# Reshaping an antibody against a DUF551 protein

Our target was a DUF551 domain-containing protein from Enterobacterales, possibly a single domain of it. The site combined a short stretch of strand with several loops, one of them rich in acidic residues.

The target sequence: MSWISVDDELPKVTRSFELFIINSDKGIGVAYYSPHDGFKNVHINGSVQHSHHDITHWMQLPHPPASK

The starting antibody Fv: VH: EVKLVESGGGLGQPGGSLRLSCATSGFNFEYFAMNWARQPPGKALEWLGFIRSESQGSTTEYSASVKGRFTISRDNSQGILYLQMNTLRAEDSATYYCARTNYNASLYWGQGTSVTVSS VL: DVLMTQTPLSLPVSLGDQASISCRFSQSILDSDGDTNVEWYLQKSGQSPKLLIYKASNRASGVPDRFSGSGSGTDFTLKISRVEAEDLGVYYCFQKFRDTYTFGGGTKLEIK

Computed backbone of the complex, before any changes:
């Protein structure tokens, strides 16, 4: 599992919105992505970020744990 | 390093056609929406249309000014964006730019190629 | 259709002055998600446009903090707190409402 640069690729979305792990100048968090709006609803440290940040990389969420 | 290089500009005839190309490198082209815009000499920028990413079906949208005359297409294997310009008019004389839609939905612009349609 | 008016068309200034450029829409351009996709670009002579502000108020990477964007709904403003020589050129607002995108008519920032 590796970081993907926002300058190399943007997320392939199969639904209207999908959640992704992001790396930014403010830290690692999560954000939704849509082709029209780009990354949005950025959460870092459990808080919604109302000012946008320099997102550098993203990755897909891991699949849920399968079993113990 | 992301690069966008337009080509295919030059002299066109009214009623004729031209095809512009935008060669891309430094990113995985098929994951990005791509745009065309133009600027007549001494005048404002004008957005012409875009083509969506491969995952969104490469669908297109056009400004009213060129809809029906211009066609945007993409070759995802070669990373090339195209603008087919049919039924050329004198008002189509401009510098034409390709642009990539970025992660924040803003545009990253190429250098431009000049089109002159004789009056 | 949404009508878009950028004013002024020409803005003569002295270096060090504050500058203010307006972009006004005939109707609100908030998306259904509450997003406002208004951008400001600077184009210097012979160059491609360069992003200054995206989503109304966010400075692009590397843009000096003397540039600020504000506004909501129908009225949007770009301010330059202290104009420097490198700031001269033509400024464009750009709206991305629905599937039809539009540039403003431009504002030429020039030395008086």
């Amino acid at each position: 599992m590796s970081w993907i640069s926002v300058d190399d690729e943007l997320p392939k979305v199969t639904r209207s919105f999908e959640l992704f792990i992001i790396n930014s100048d403010k830290g690692i968090g999560v954000a939704y992505y849509s082709p029209h709006d780009g990354f949005k609803n950025v959460h870092i440290n459990g808080s919604v970020q109302h000012s946008h940040h320099d997102i550098t990389h993203w990755m897909q969420l891991p699949h849920p744990p399968a079993s113990k | 390093e992301v690069k966008l290089v337009e080509s295919g500009g030059g002299l066109g005839q009214p009623g004729g056609s031209l095809r512009l190309s935008c060669a891309t490198s430094g990113f995985n082209f098929e994951y990005f929406a791509m745009n065309w815009a133009r600027q007549p000499p001494g005048k404002a920028l004008e957005w012409l249309g875009f083509i969506r990413s491969e995952s969104q079906g490469s669908t297109t949208e056009y400004s009213a000014s060129v809809k029906g005359r211009f066609t945007i297409s993409r070759d995802n294997s070669q990373g090339i964006l195209y603008l087919q310009m049919n039924t050329l008019r004198a008002e189509d004389s401009a510098t034409y730019y390709c642009a990539r839609t970025n992660y924040n939905a803003s545009l990253y612009w190429g250098q431009g190629t000049s089109v002159t349609v004789s009056s | 259709d949404v009508l878009m008016t950028q004013t002024p068309l020409s803005l003569p200034v002295s270096l060090g002055d504050q500058a203010s450029i307006s972009c006004r829409f005939s109707q609100s351009i908030l998306d259904s998600d509450g997003d406002t996709n208004v951008e400001w670009y600077l184009q210097k002579s012979g160059q491609s446009p360069k992003l200054l502000i995206y989503k109304a108020s966010n400075r692009a990477s590397g843009v000096p903090d003397r540039f600020s964007g504000s506004g909501s709904g129908t009225d949007f403003t770009l301010k330059i707190s202290r104009v420097e020589a490198e700031d001269l050129g033509v400024y464009y607002c750009f709206q991305k409402f629905r599937d039809t995108y539009t540039f403003g008519g431009g504002t030429k920032l020039e030395i008086k």

The strand ran from D37 to K40, and the loops contributed V6 to L10, K12 to R15, F17, P35, H36 and S51 to I55. I'll mark antibody residues HC or LC, for heavy or light chain; unmarked residues are the target's. Numbering is sequential along each chain.

Every structure and every verdict on binding came from prediction, and none from measurement. Each mutant was built on the best design so far, the incumbent.

## 1. HC F32→A/N102→H

HC F32, in CDR-H1, lay against D8, E9 and L10, while HC N102, in CDR-H3, grazed L10. With these mutations, the binder likely ranked far below the incumbent. No reliable pose emerged. Removing the ring may have left a gap, though the histidine could also have contributed.

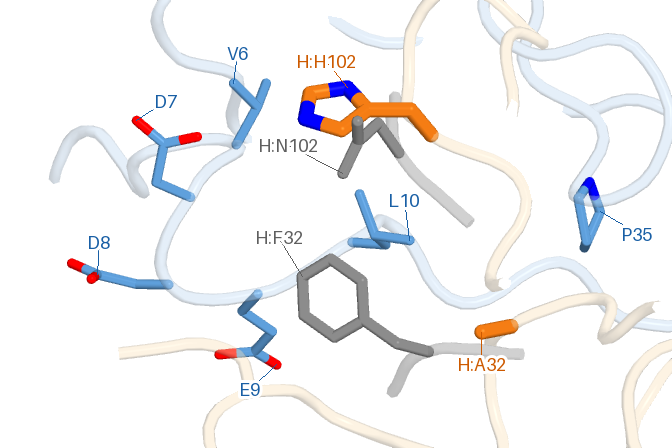
HC F32→A/N102→H beside target V6 to L10, with old side chains gray, new ones orange and target residues blue. In every panel, a dashed line is a polar contact in that particular model; the text counts only contacts that most of the models share.

## 2. HC A105→G/LC N37→K

Both positions met target D37: HC A105 rested on it, and LC N37 hydrogen-bonded to it. For this mutant, the interface was predicted to bind far worse. The complex could not be placed with confidence. Lysine might seem a natural partner for aspartate, but perhaps it was too long, or glycine loosened CDR-H3.

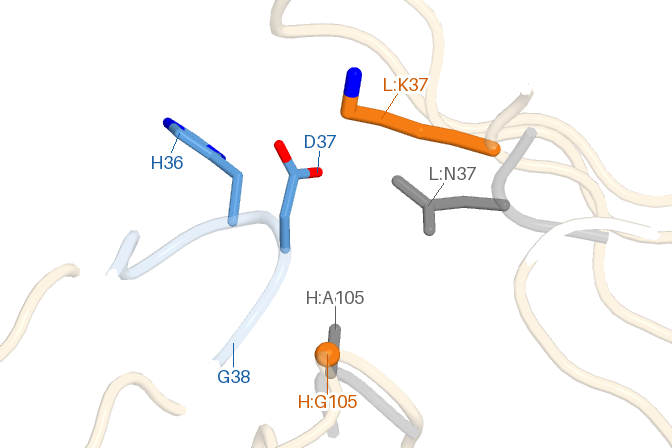
HC A105→G/LC N37→K near target H36, D37 and G38.

## 3. HC R100→K/LC Y54→R

HC R100 held D7 by a salt bridge and a hydrogen bond to its backbone; the framework residue LC Y54 leaned on H52. Put simply, the mutant was expected to stick far less tightly. Its pose was uncertain. Lysine keeps the charge but lacks arginine's broad hydrogen-bonding head, which may have mattered, as may the lost tyrosine ring.

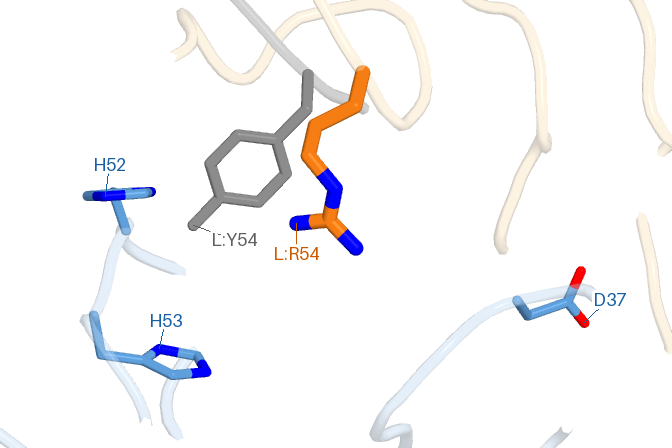
LC Y54→R near target D37, H52 and H53.

## 4. LC T36→S/N37→L

In CDR-L1, LC T36 had no lasting contact, and LC N37 bonded to D37. The pair appeared highly detrimental to predicted binding, leaving no trustworthy pose. Leucine is close to asparagine in size, but its side chain cannot donate a hydrogen bond, so D37 plausibly lost a partner.

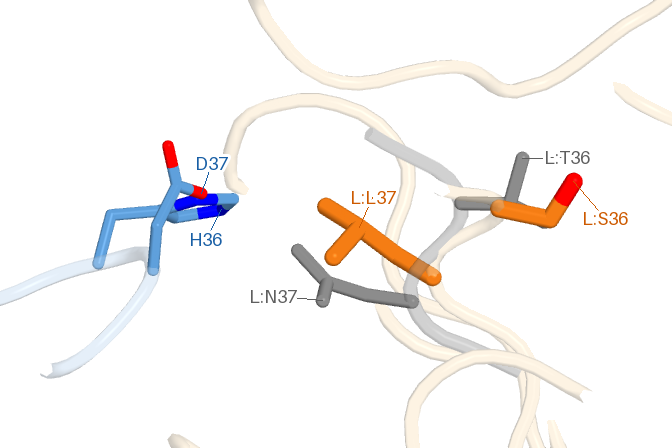
LC T36→S/N37→L beside target H36 and D37.

## 5. HC N28→I/T101→I/Y103→F

HC N28 hydrogen-bonded to D8 and E9, and HC T101 brushed L10. HC Y103 nestled among V6, F39 and I55, pairing its backbone with that of F39. With these mutations, the binder likely ranked far below the incumbent. Without a dependable pose, I could not tell a missed hydroxyl from crowding by either isoleucine.

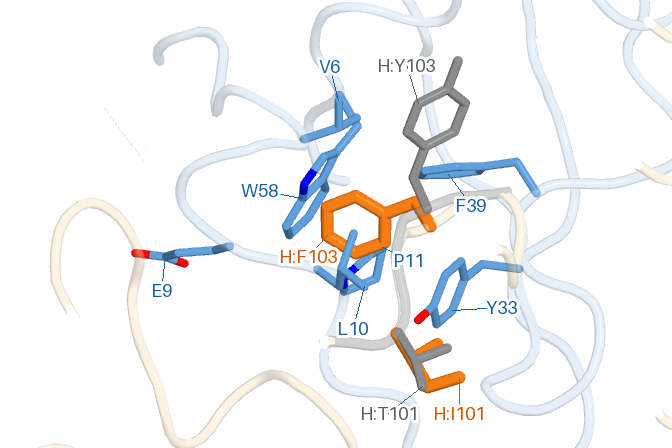
HC T101→I/Y103→F, laid onto the earlier design's pose, near target V6, L10 and F39.

## 6. HC Y31→S/LC R59→Y

HC Y31 rested on E9, while LC R59, in CDR-L2, had no steady partner. For this mutant, the modelled interface bound better, and it became the incumbent.

HC S31 now hydrogen-bonded to the L10 backbone, and LC Y59 lay against H52. Meanwhile, HC N28 gave up a bond to the D8 backbone, and LC N58 its bond to the H52 backbone. A small hydroxyl probably suited the exposed main chain, and an aromatic ring the histidine, but either could have carried the gain.

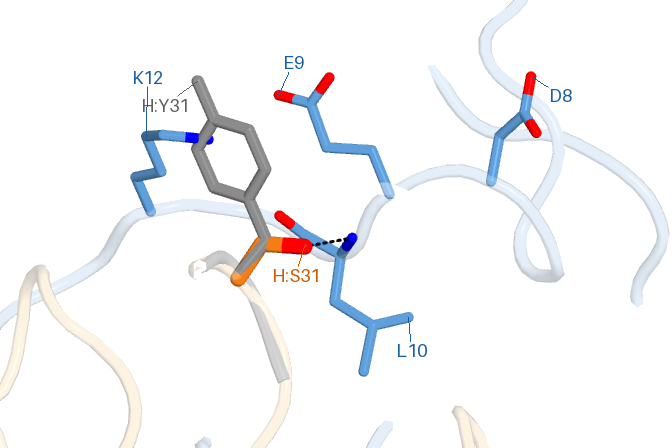
HC Y31→S beside target D8, E9, L10 and K12.

## 7. LC Y59→H/Y101→D

LC Y59 touched H52, and LC Y101, in CDR-L3, skimmed H36. Put simply, this binder was predicted to stick less tightly. LC H59 lost hold of H52. LC D101 hydrogen-bonded to H36, but the backbones of LC K96 and LC R98 stopped doing so. Those losses apparently outweighed the gains, which included a salt bridge from HC E30 to K12.

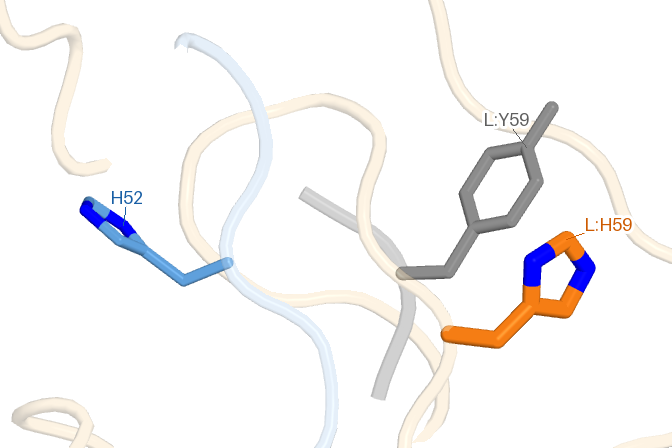
LC Y59→H with target H52.

## 8. LC S61→N/Y101→F

LC S61 hydrogen-bonded to D54, and LC Y101 only just reached H36. These mutations appeared inconsequential for predicted binding, so the incumbent stayed. LC N61 rested against D54, LC F101 still grazed H36, and HC Q56 gained a bond to the T14 backbone. Neither hydroxyl seemed essential.

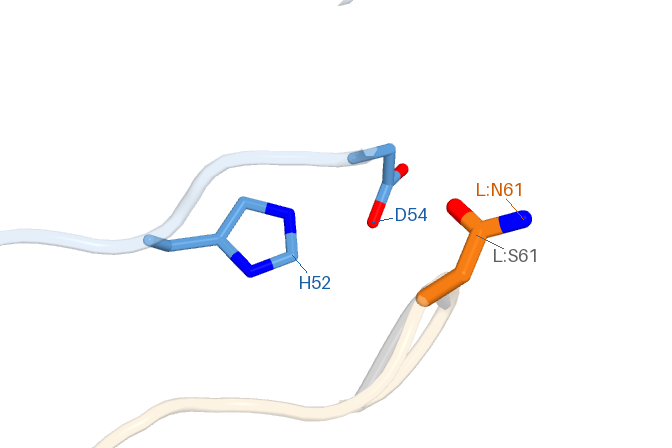
LC S61→N near target H52 and D54.

## 9. HC F27→M/HC S55→R/LC D33→N

HC F27 sat against D8, HC S55 in CDR-H2 touched K12, and LC D33 formed a salt bridge with K40. With these changes, the binder likely ranked far below the incumbent. No convincing pose was found. Arginine may have repelled K12, and neutral asparagine could not have kept the salt bridge.

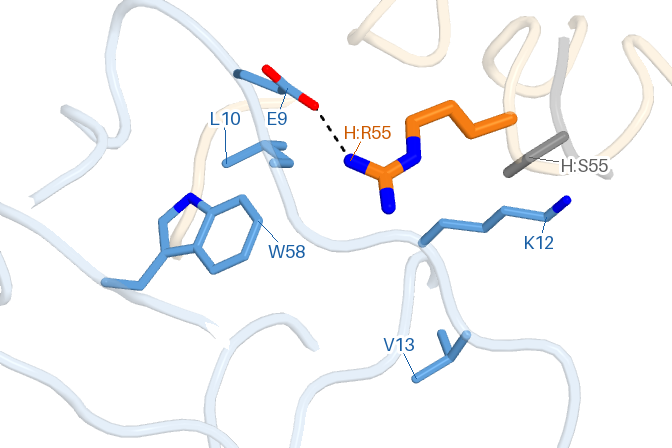
HC S55→R near target E9, L10, K12 and V13.

## 10. HC N28→T/S31→Y

HC N28 bonded to E9 and paired backbones with D8; HC S31 bonded to the L10 backbone. Here the interface was computed to bind worse. HC T28 traded the E9 bond for further bonding to D8, while the restored tyrosine lay on E9 and K12 without bonding to L10. That supported serine's value, although threonine could have shared the cost.

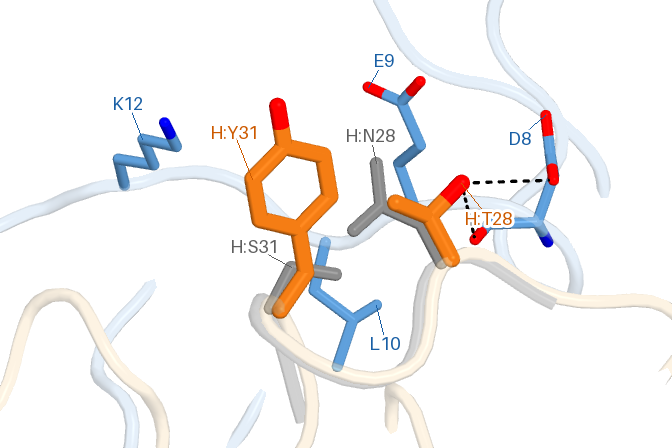
HC N28→T/S31→Y beside target D8, E9, L10 and K12.

## 11. HC G26→D/HC N28→V/LC K96→R

HC G26 skimmed D7 and D8, HC N28 bonded to D8 and E9, and LC K96 bonded to H36 through its own backbone. Put simply, the mutant was predicted to stick more tightly, and it took over as incumbent.

HC V28 kept the backbone pairing with D8 and lay against D8 and E9, suggesting that asparagine's bond to E9 was dispensable. LC R96 bonded to the H36 backbone, while HC D26 stayed peripheral. Nearby, HC E30 gained a salt bridge with K12, and HC S31 settled against L10 and K12. CDR-H1 may have seated more snugly, but no single mutation could be credited.

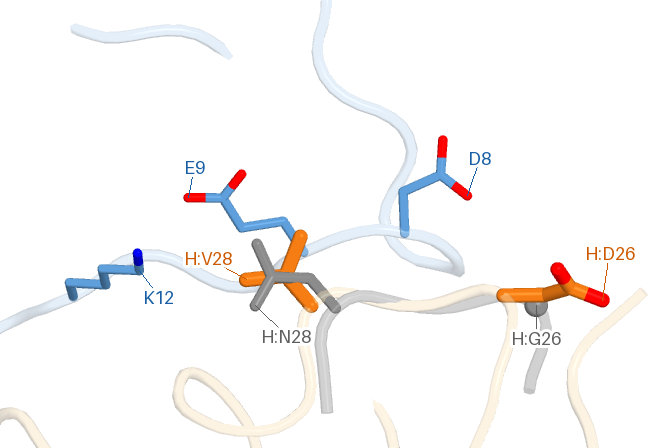
HC G26→D/N28→V near target D8, E9 and K12.

## 12. HC F32→P/HC Y103→K/LC N37→F

HC F32 covered D8 to L10, HC Y103 met V6, F39 and I55, and LC N37 bonded to D37. The combination appeared severely detrimental to computed binding, and the pose was unresolved. Each change offered a possible cause: proline distorting a loop, a charge entering a hydrophobic patch, or a bulky ring crowding D37.

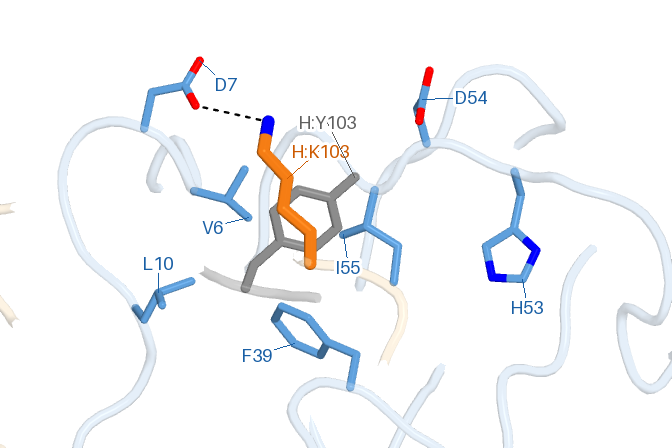
HC Y103→K among target V6, L10, F39 and I55.

## 13. HC F27→L/S55→Y/R100→K

HC F27 touched D8, HC S55 touched K12 and bonded to the V13 backbone, and HC R100 gripped D7. With these mutations, the binder likely ranked far below the incumbent.

HC L27 scarcely reached D7 and D8, HC Y55 touched K12 without the V13 bond, and HC K100 made no stable contact. HC E30 and HC S31 also let go of K12. Positive charge alone was apparently not enough to hold D7, though the other losses probably counted too.

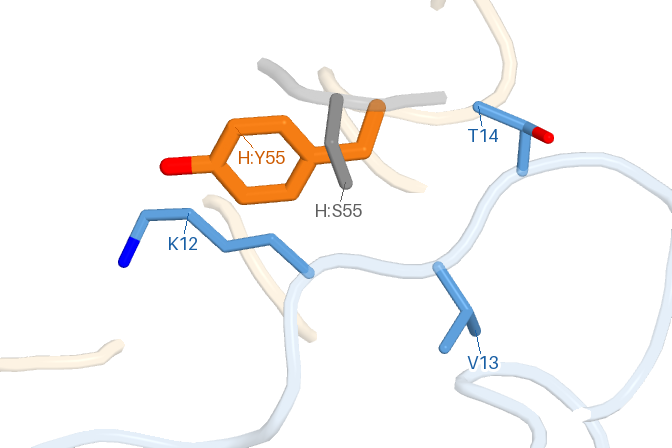
HC S55→Y beside target K12, V13 and T14.

## 14. HC E30→P/S31→A

HC E30 paired with K12, while HC S31 bonded to the L10 backbone and touched L10 and K12. For this mutant, the modelled interface bound far worse. HC P30 had no steady contact, HC A31 lay against E9 instead, and HC S55 lost its V13 bond. Stripping these polar contacts probably cost more than a new bond from LC S61 to D54 returned.

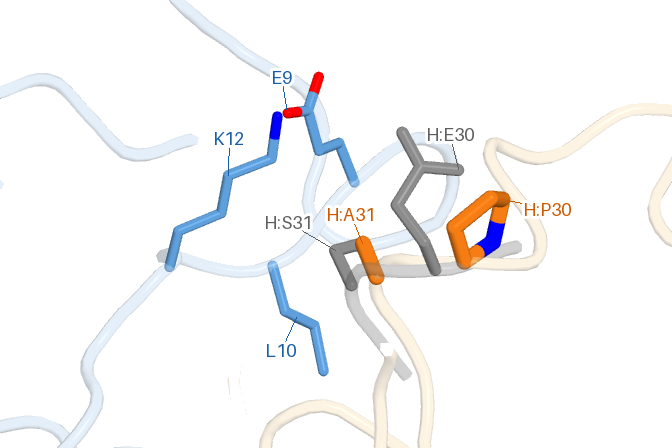
HC E30→P/S31→A near target E9, L10 and K12.

## 15. HC S31→F/F32→H/R100→K

HC S31 engaged L10 and K12, HC F32 spanned D8 to L10, and HC R100 held D7. Put simply, the binder was expected to stick far less tightly. There was no credible pose to inspect, but lost hydrogen bonds and a smaller, more polar ring at HC 32 may have undone the fit along the acidic loop.

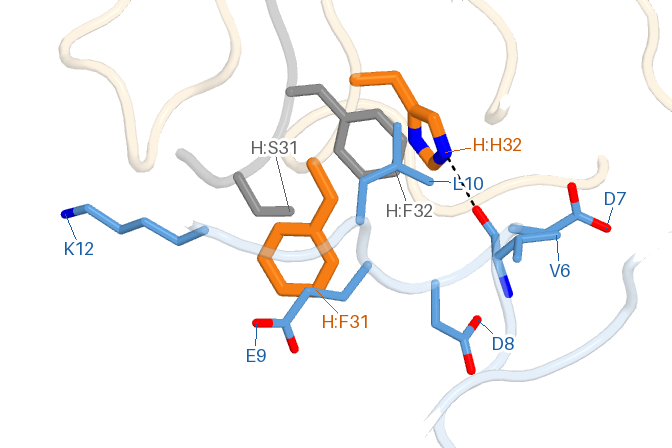
HC S31→F/F32→H beside target V6 to L10 and K12.

## 16. HC N104→L/LC D31→V

HC N104 brushed D37, and LC D31 sat near that same negative charge. The pair appeared detrimental to predicted binding. HC L104 merely grazed D37 and G38, and LC V31 found no partner. Easing charge repulsion might have helped, but HC E30 and HC S31 lost their K12 contacts, a change the local contacts did not explain.

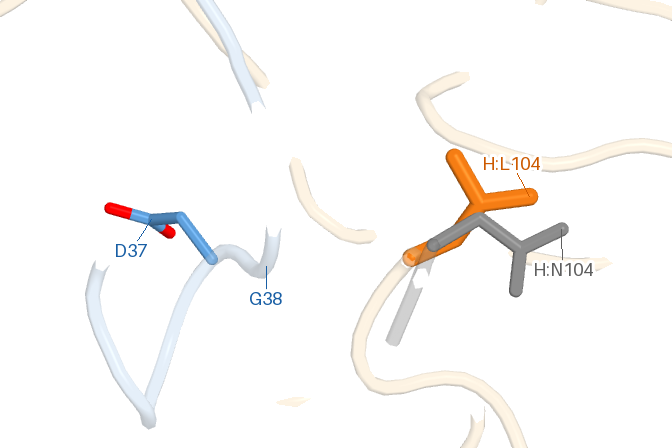
HC N104→L near target D37 and G38.

## 17. HC F32→Q/LC D35→T/LC R98→V

HC F32 lay across D8 to L10, LC D35 formed a salt bridge with K40 close to D37, and the LC R98 backbone bonded to H36. With these mutations, the binder likely ranked far below the incumbent.

HC Q32 reached only L10, and HC S31 no longer rested on that residue. LC T35 touched D37 but lost K40, while LC V98 kept the backbone bond. The missing ring and salt bridge were the likelier causes.

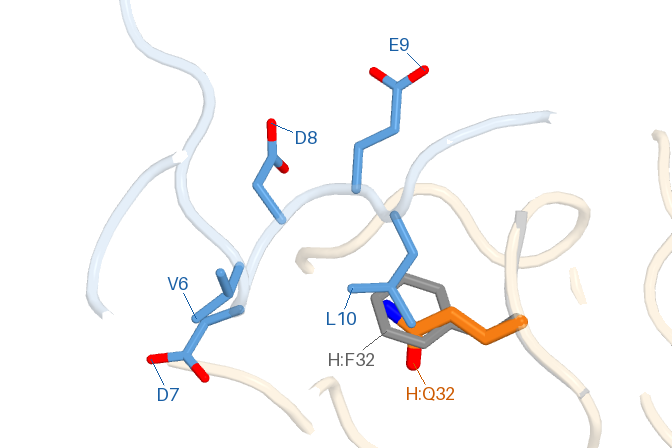
HC F32→Q beside target V6 to L10.

## What this target wants

The best design was mutant 11, carrying HC G26→D/N28→V/Y31→S and LC R59→Y/K96→R. It was predicted to bind far better than the start, with moderate confidence in its interface.

Its sequence: VH: EVKLVESGGGLGQPGGSLRLSCATSDFVFESFAMNWARQPPGKALEWLGFIRSESQGSTTEYSASVKGRFTISRDNSQGILYLQMNTLRAEDSATYYCARTNYNASLYWGQGTSVTVSS VL: DVLMTQTPLSLPVSLGDQASISCRFSQSILDSDGDTNVEWYLQKSGQSPKLLIYKASNYASGVPDRFSGSGSGTDFTLKISRVEAEDLGVYYCFQRFRDTYTFGGGTKLEIK

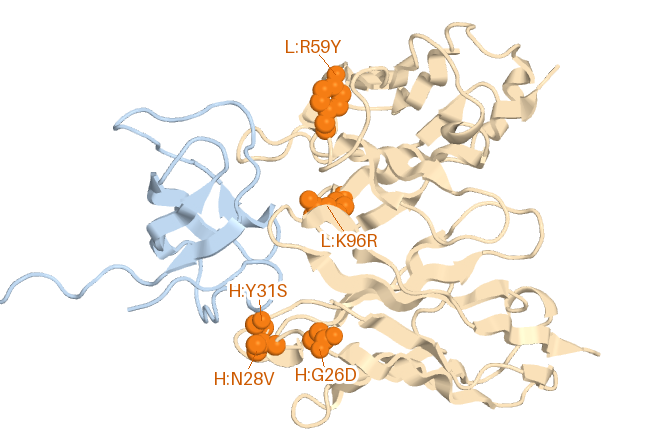
The final complex, with the target pale blue, the binder pale orange and side chains that differ from the start as orange spheres.

Along D7 to V13, the predictions favored arginine at HC 100, phenylalanine at HC 27 and HC 32, glutamate at HC 30 facing K12, and small serines at HC 31 and HC 55 to reach the target's backbone. HC 28 paired through its backbone and accommodated valine.

Around the strand, they favored tyrosine at HC 103 against V6, F39 and I55, asparagine at LC 37 for D37, and aspartates at LC 33 and LC 35 for K40. LC R96 reached the H36 backbone. LC Y59 was carried forward, although it was not among the final contacts.

The predictions argued against removing the HC 32 ring, swapping HC R100 for lysine, enlarging those serines, or replacing LC N37 with a charged or greasy side chain. Because every mutant combined changes, each of these preferences remains an inference.